Side-chain replacements in a nanobody against a DUF1492 protein

The target is a DUF1492 domain-containing protein from Lactiplantibacillus plantarum.

Target sequence: MDEIDFQKNRKYIKQYLPYALQIESLENRLTELNYKIDSISSPIVTGQPGGGEKRELADDLAKKEELKSRIDSLVSESKSIKNDLLNCIDRIGNPIQANVLELRYIDAMNVAQIGDILGYSVRQVIRQCNKGISRIKF

Starting nanobody, numbered sequentially along the chain: QVQLVETGGGLVQPGGSLRLSCTASGFTLNYRLVTWYRQAPGKQRELVAVILRRGDLTNYTDSVRGRFTISRDNTKNMVYLQMNSLKPEDTAVYYCNVNNLNSWGQGTQVTVSS

Co-folded model of the target and the binder:
Amino acid sequence: MDEIDFQKNRKYIKQYLPYALQIESLENRLTELNYKIDSISSPIVTGQPGGGEKRELADDLAKKEELKSRIDSLVSESKSIKNDLLNCIDRIGNPIQANVLELRYIDAMNVAQIGDILGYSVRQVIRQCNKGISRIKF
Amino acid sequence: QVQLVETGGGLVQPGGSLRLSCTASGFTLNYRLVTWYRQAPGKQRELVAVILRRGDLTNYTDSVRGRFTISRDNTKNMVYLQMNSLKPEDTAVYYCNVNNLNSWGQGTQVTVSS
Repeated sequence: MDEIDFQKNRKYIKQYLPYALQIESLENRLTELNYKIDSISSPIVTGQPGGGEKRELADDLAKKEELKSRIDSLVSESKSIKNDLLNCIDRIGNPIQANVLELRYIDAMNVAQIGDILGYSVRQVIRQCNKGISRIKF
Repeated sequence: QVQLVETGGGLVQPGGSLRLSCTASGFTLNYRLVTWYRQAPGKQRELVAVILRRGDLTNYTDSVRGRFTISRDNTKNMVYLQMNSLKPEDTAVYYCNVNNLNSWGQGTQVTVSS
């Protein structure tokens, strides 16, 4: 495979990454907000929030719904792209390369994280990514 | 909202078995990478087992290979860790996690003692 074809495949497989990264960021913010809401609902002294805590809780609940709505919008907008990439990766006959591509480009993990999970060196993860990219067929 | 729940821990004798469960509320575990970690008192959290999105690839830390089995049931939105031939060194709090989450559940205590 020449360099031009390799770069076209790489650009193709990277299409979902902006969505995956933004969805991950929003999900982490939602998780942090849920912990905050849970801690407010159990004050040590009374069990009922004061006036400032009621206003803060109401703002946090509204923010929670906003985050959920933003996540749902991104998931819906990116569904077709994600499914196309997953189908493309499914046609790669090597299960190591298919799983590495999914971890890298669907789950948005960096190569060090992938190496830790699979028991591979960073160099091996990069090599399997590049081999997988070279196997992409449209 | 995203929340991970671990269950199935307990007190067992050496050589015994336990089956841990991991589920999530607010999203599906189906087609996600799921990892079990454990943390003994005074030690760093360590990877125990991983099951990849397709369920066609698993990995284990060396100390549990052959004794522990990770699996998933997509119809129940659950991931399991079957622990056989348990040893005192397996005593720890066990946590499941989905890739890219920065938060941890409460975990489930496994104690292996005679």

All structures and binding effects described here come from computation, and none has been measured.

The first mutant, N102A in CDR3, is predicted to bind about as well as the starting design, which serves as the baseline. The asparagine lies against target N28 and makes a backbone hydrogen bond to it, while alanine has no stable partner. The backbone bond from binder W104 to target Y35 also disappears, and binder L57 gains contact with target I96. The lost contacts seem dispensable, and the baseline stays.

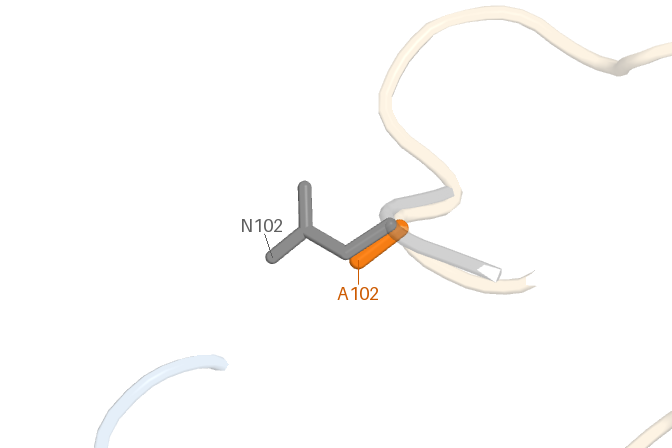
N102A with the old binder overlaid on the new pose, in a scheme of gray for old side chains, orange for new and blue for target residues, none of which is close enough to appear here. Only one of the repeated predictions is pictured each time, with dashes for its possible hydrogen bonds; only those that persist from model to model count as bonds in the text.

The neighboring replacement S103G leaves predicted affinity essentially unchanged. Serine rests against target Y35, whereas glycine only grazes it, and binder W104 again loses its bond to that tyrosine. This part of CDR3 appears to contribute little, and the serine is retained.

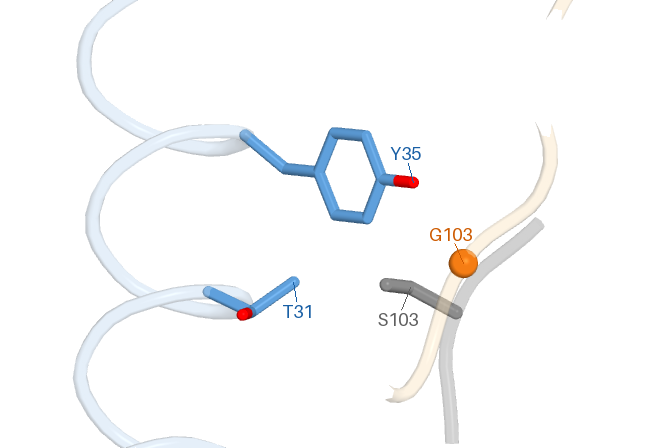
S103G with target T31 and Y35.

L52K, in CDR2, is predicted to impair binding. Leucine fits against target N99 and L103, but the lysine mutant cannot be placed on the target with confidence, so its contacts are unknown. A charge is plausibly costly in this partly hydrophobic site, where it would have to shed water. Leucine stays.

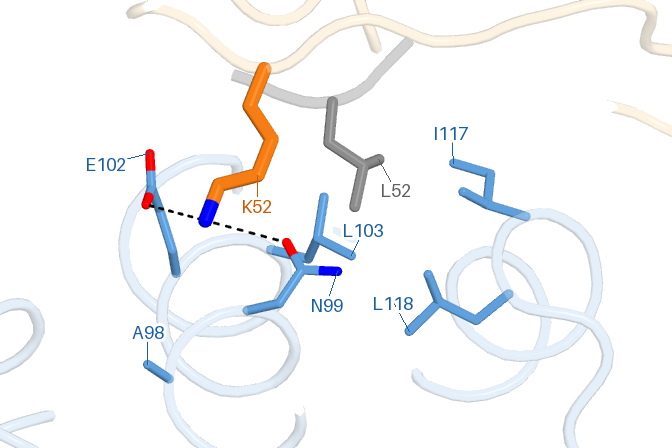
L52K with target A98, N99, E102, L103, I117 and L118.

With L101F in CDR3, predicted affinity is about the same. Leucine only brushes target N28, and phenylalanine only brushes target Q113, so the larger ring finds no substantial surface to cover. Binder N102 and W104 lose their backbone bonds to the target at no evident cost. The replacement is not kept.

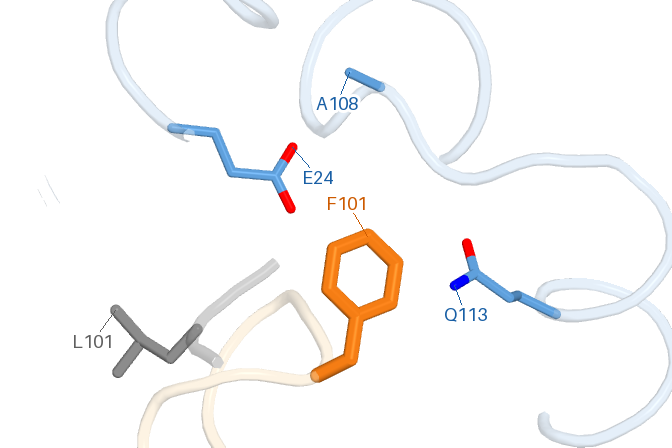
L101F, overlaid on the new pose, with target E24, A108 and Q113.

The CDR1 mutant N30S is predicted to bind much like the baseline. Neither side chain holds a steady contact with the target, which probably explains the tolerance. Binder L33 slips off target I117 and binder W104 loses its bond to target Y35, again without apparent consequence. The starting design remains the baseline.

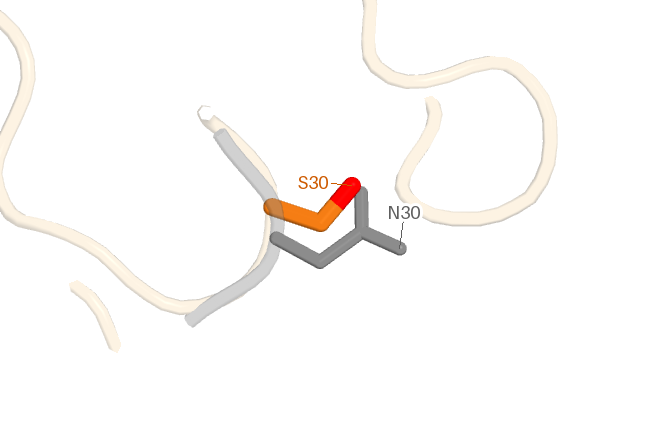
N30S, overlaid on the new pose, with no target residue near enough to draw.

D56G, in CDR2, is predicted to improve binding greatly. Aspartate hydrogen-bonds to target N99, and glycine makes no lasting contact of its own. Binder R54, however, now settles against target A98 and N99 and forms a backbone hydrogen bond to the latter. Meanwhile, binder L52 leaves target L103 and binder N102 leaves target N28.

Glycine allows backbone angles that other residues resist, so it may let the loop seat more closely. Removing a negative charge near an acidic target surface could also help. This mutant becomes the baseline.

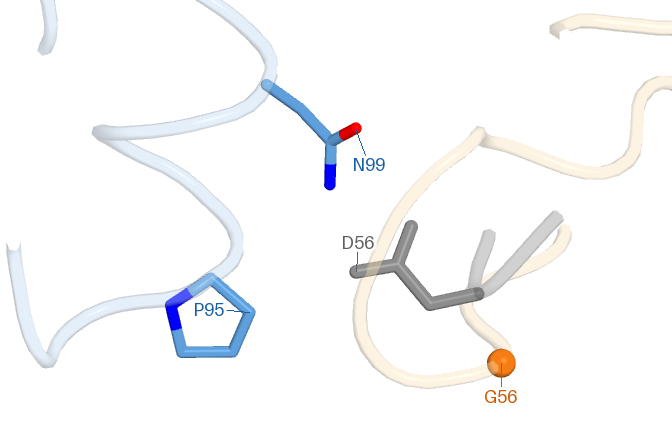
D56G with target P95 and N99.

Predicted affinity is lower for N100R in CDR3. Asparagine sits against target D107 and hydrogen-bonds to its backbone. Arginine might seem a natural partner for an aspartate, yet it hardly reaches D107 and forms no salt bridge. The short amide probably suits the geometry better, and a new contact between binder R54 and target I89 does not compensate. Asparagine is retained.

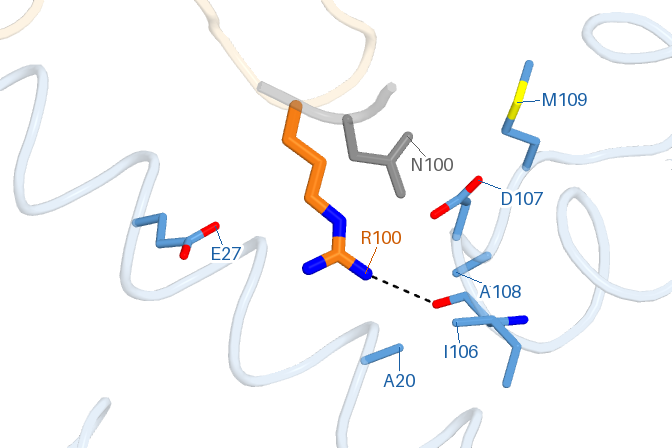
N100R with target A20, E27, I106, D107, A108 and M109.

The CDR2 mutant R54K is predicted to bind far worse. Arginine forms salt bridges with both target D90 and E102 and lies along target A98 and N99. Lysine keeps only the D90 bridge and the backbone bond to target N99. The likely lesson is that charge alone is insufficient: a broad guanidinium group can span two carboxylates more readily than a single ammonium group. The baseline is unchanged.

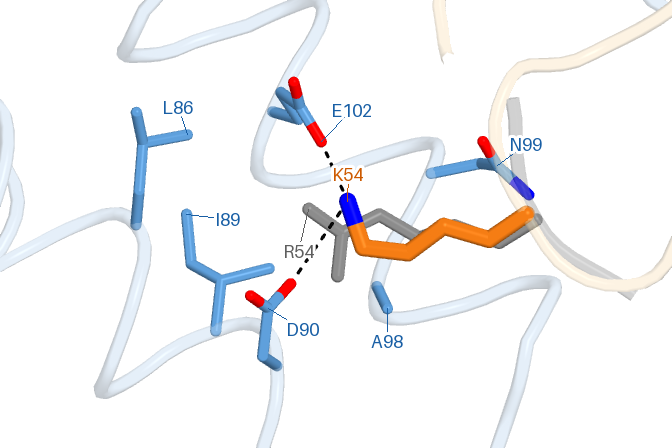
R54K with target L86, I89, D90, A98, N99 and E102.

One position earlier, R53P is predicted to improve binding. Arginine makes salt bridges with target E102 and D107 and a backbone bond to target N99. Proline gives these up and nestles against target E102 and L103. Binder L33 also gains target M109, and binder R54 draws closer to target I89 and D90. A compact ring that stiffens the loop and covers nonpolar surface seems to be worth more here than the salt bridges. Proline joins G56 in the baseline.

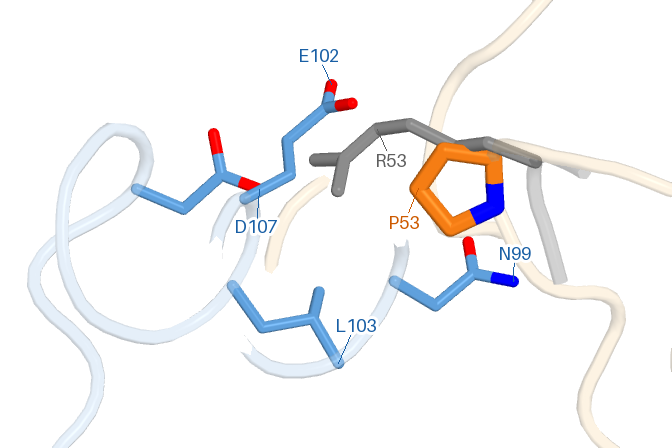
R53P with target N99, E102, L103 and D107.

The next mutant combines Y31R and T35I in CDR1 with R54L in CDR2, and its predicted affinity is higher. Tyrosine at 31 scarcely meets target E102. Arginine there forms salt bridges with target D90 and E102, lies against target L86 and E102, and hydrogen-bonds to the L86 backbone. Leucine at 54 surrenders the same two salt bridges but keeps contact with target A98 and the backbone bond to target N99. Isoleucine at 35 rests on target I117, which threonine only skims.

In effect, the arginine serving the acidic pair moves from CDR2 to CDR1, which may explain why position 54 can now do without one. The gain cannot be assigned to any single replacement, and all three enter the baseline.

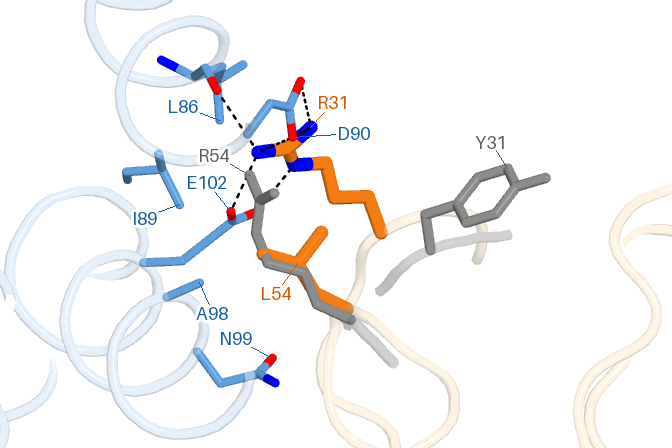
R54L and Y31R with target L86, I89, D90, A98, N99 and E102.

P53K in CDR2 is predicted to impair binding severely. Lysine recovers the salt bridges to target E102 and D107 and the backbone bond to target N99, but loses proline's contact with target L103. Binder R31 also lets go of target L86, and binder L33 of target M109, although binder N59 gains contact with target L118. A long, flexible cation here appears to disturb the surrounding fit. Proline stays.

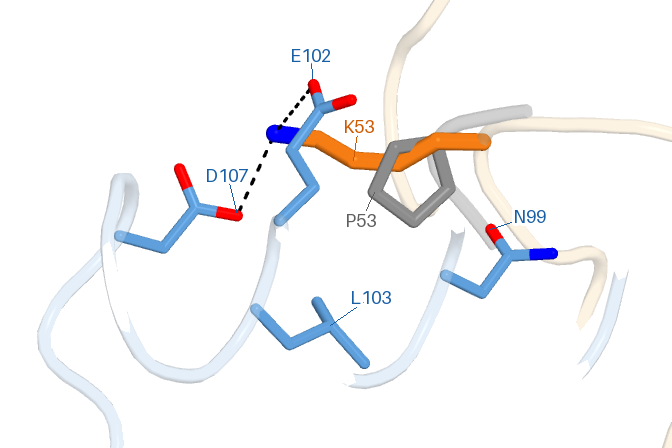
P53K with target N99, E102, L103 and D107.

The CDR2 mutant L54Y is predicted to bind worse. Tyrosine reaches well beyond leucine's contact with target A98, touching target I89, D90, P95, N99 and E102 and hydrogen-bonding to both acids. Binder N59 and N100 gain contacts too. However, binder R31 loses its hold on target L86 and its close fit against E102. The ring probably competes for the space that R31 uses, so a longer list of contacts need not mean a better interface. Leucine is retained.

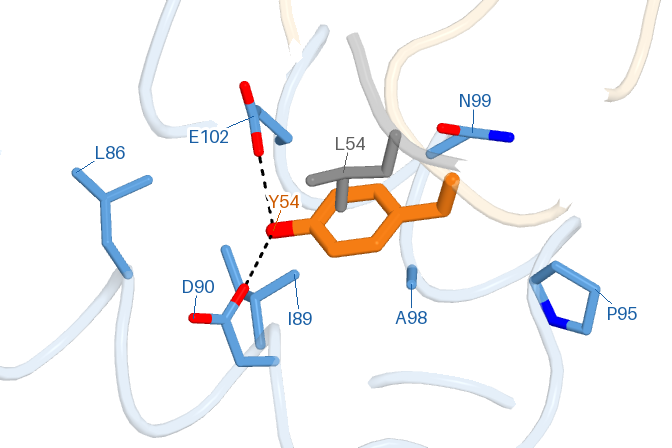
L54Y with target L86, I89, D90, P95, A98, N99 and E102.

P53R restores the original CDR2 residue, and predicted affinity is much lower. Unlike proline, this arginine misses target L103 and forms salt bridges with target D90 and E102, the pair that binder R31 already engages. R31 loses its contacts with target L86 and its snug fit against E102. The two arginines may crowd one site, and, as with lysine, the rigidity of proline is lost. The baseline keeps P53.

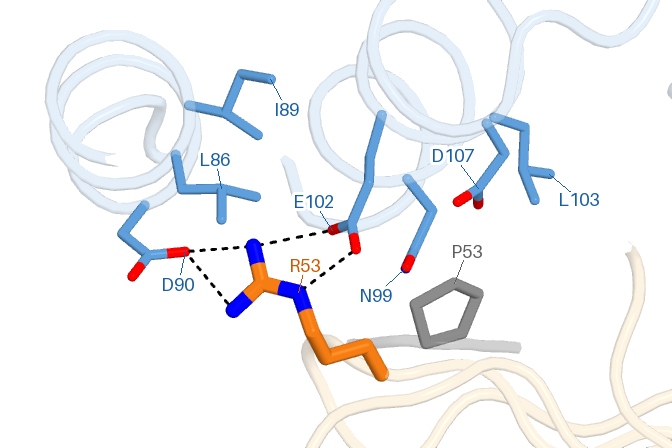
P53R with target L86, I89, D90, N99, E102, L103 and D107.

L57S, also in CDR2, is predicted to bind far worse. Leucine covers target P95 and I96, whereas the small, polar serine has no steady contact. Binder R31 also loses its bond to the backbone of target L86. Leucine likely anchors the loop on this hydrophobic patch, and it stays.

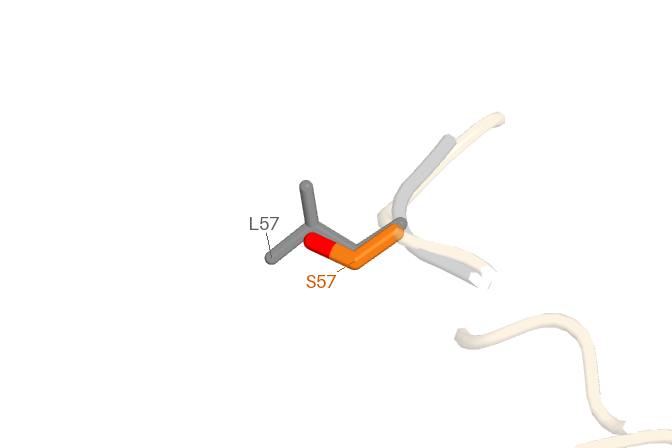
L57S, overlaid on the new pose, with no target residue near enough to draw.

I35G in CDR1 makes no appreciable difference to predicted affinity. Glycine abandons isoleucine's contact with target I117, and nothing else changes. That contact thus seems minor, suggesting that the triple mutant owes its advantage mainly to positions 31 and 54. The baseline retains isoleucine.

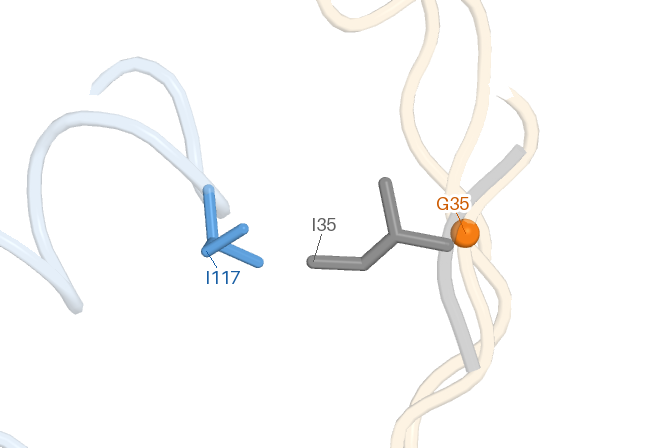
I35G with target I117.

The CDR2 mutant L54I is predicted to bind about as well as the baseline. Isoleucine preserves the contact with target A98 and the backbone bond to target N99, and adds side-chain contact with target N99 and E102. Unlike tyrosine, it leaves the contacts of binder R31 intact. Either aliphatic residue seems to fit, and leucine is kept.

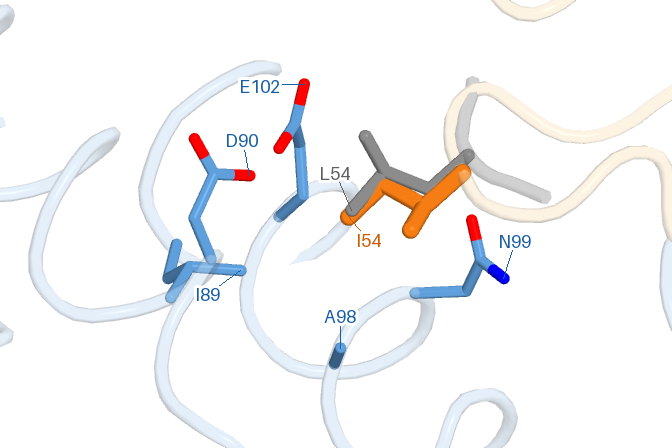
L54I with target I89, D90, A98, N99 and E102.

The best design overall carries Y31R, T35I, R53P, R54L and D56G. It is predicted to bind far better than the starting nanobody, with a confidently modelled interface.

Final sequence: QVQLVETGGGLVQPGGSLRLSCTASGFTLNRRLVIWYRQAPGKQRELVAVILPLGGLTNYTDSVRGRFTISRDNTKNMVYLQMNSLKPEDTAVYYCNVNNLNSWGQGTQVTVSS

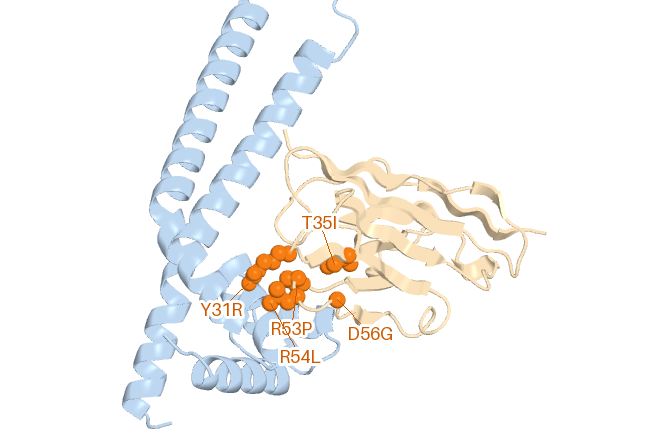
The final complex, with the target in pale blue, the binder in pale orange and the side chains that differ from the start as orange spheres.

For this target, the predictions favor an interface carried by CDR1 and CDR2. The acidic pair D90 and E102 on the target is best served by one well-placed arginine, here binder R31, which also reaches target L86. With that arginine present, binder position 54 suits leucine or isoleucine against target A98. The models prefer proline at binder 53 against target E102 and L103, glycine at 56, and leucine at 57 over target P95 and I96. Binder L33, V50 and L52 supply further nonpolar contact across target L103, M109, I117 and L118, and binder N100 is better left a short amide.

The predictions disfavor lysine at binder 52, either lysine or arginine at 53, lysine as a substitute for the bridging arginine, a bulky ring at 54, serine at 57 and arginine at 100. The replacements tried at binder 30 and 101 to 103, and glycine at 35, make little predicted difference.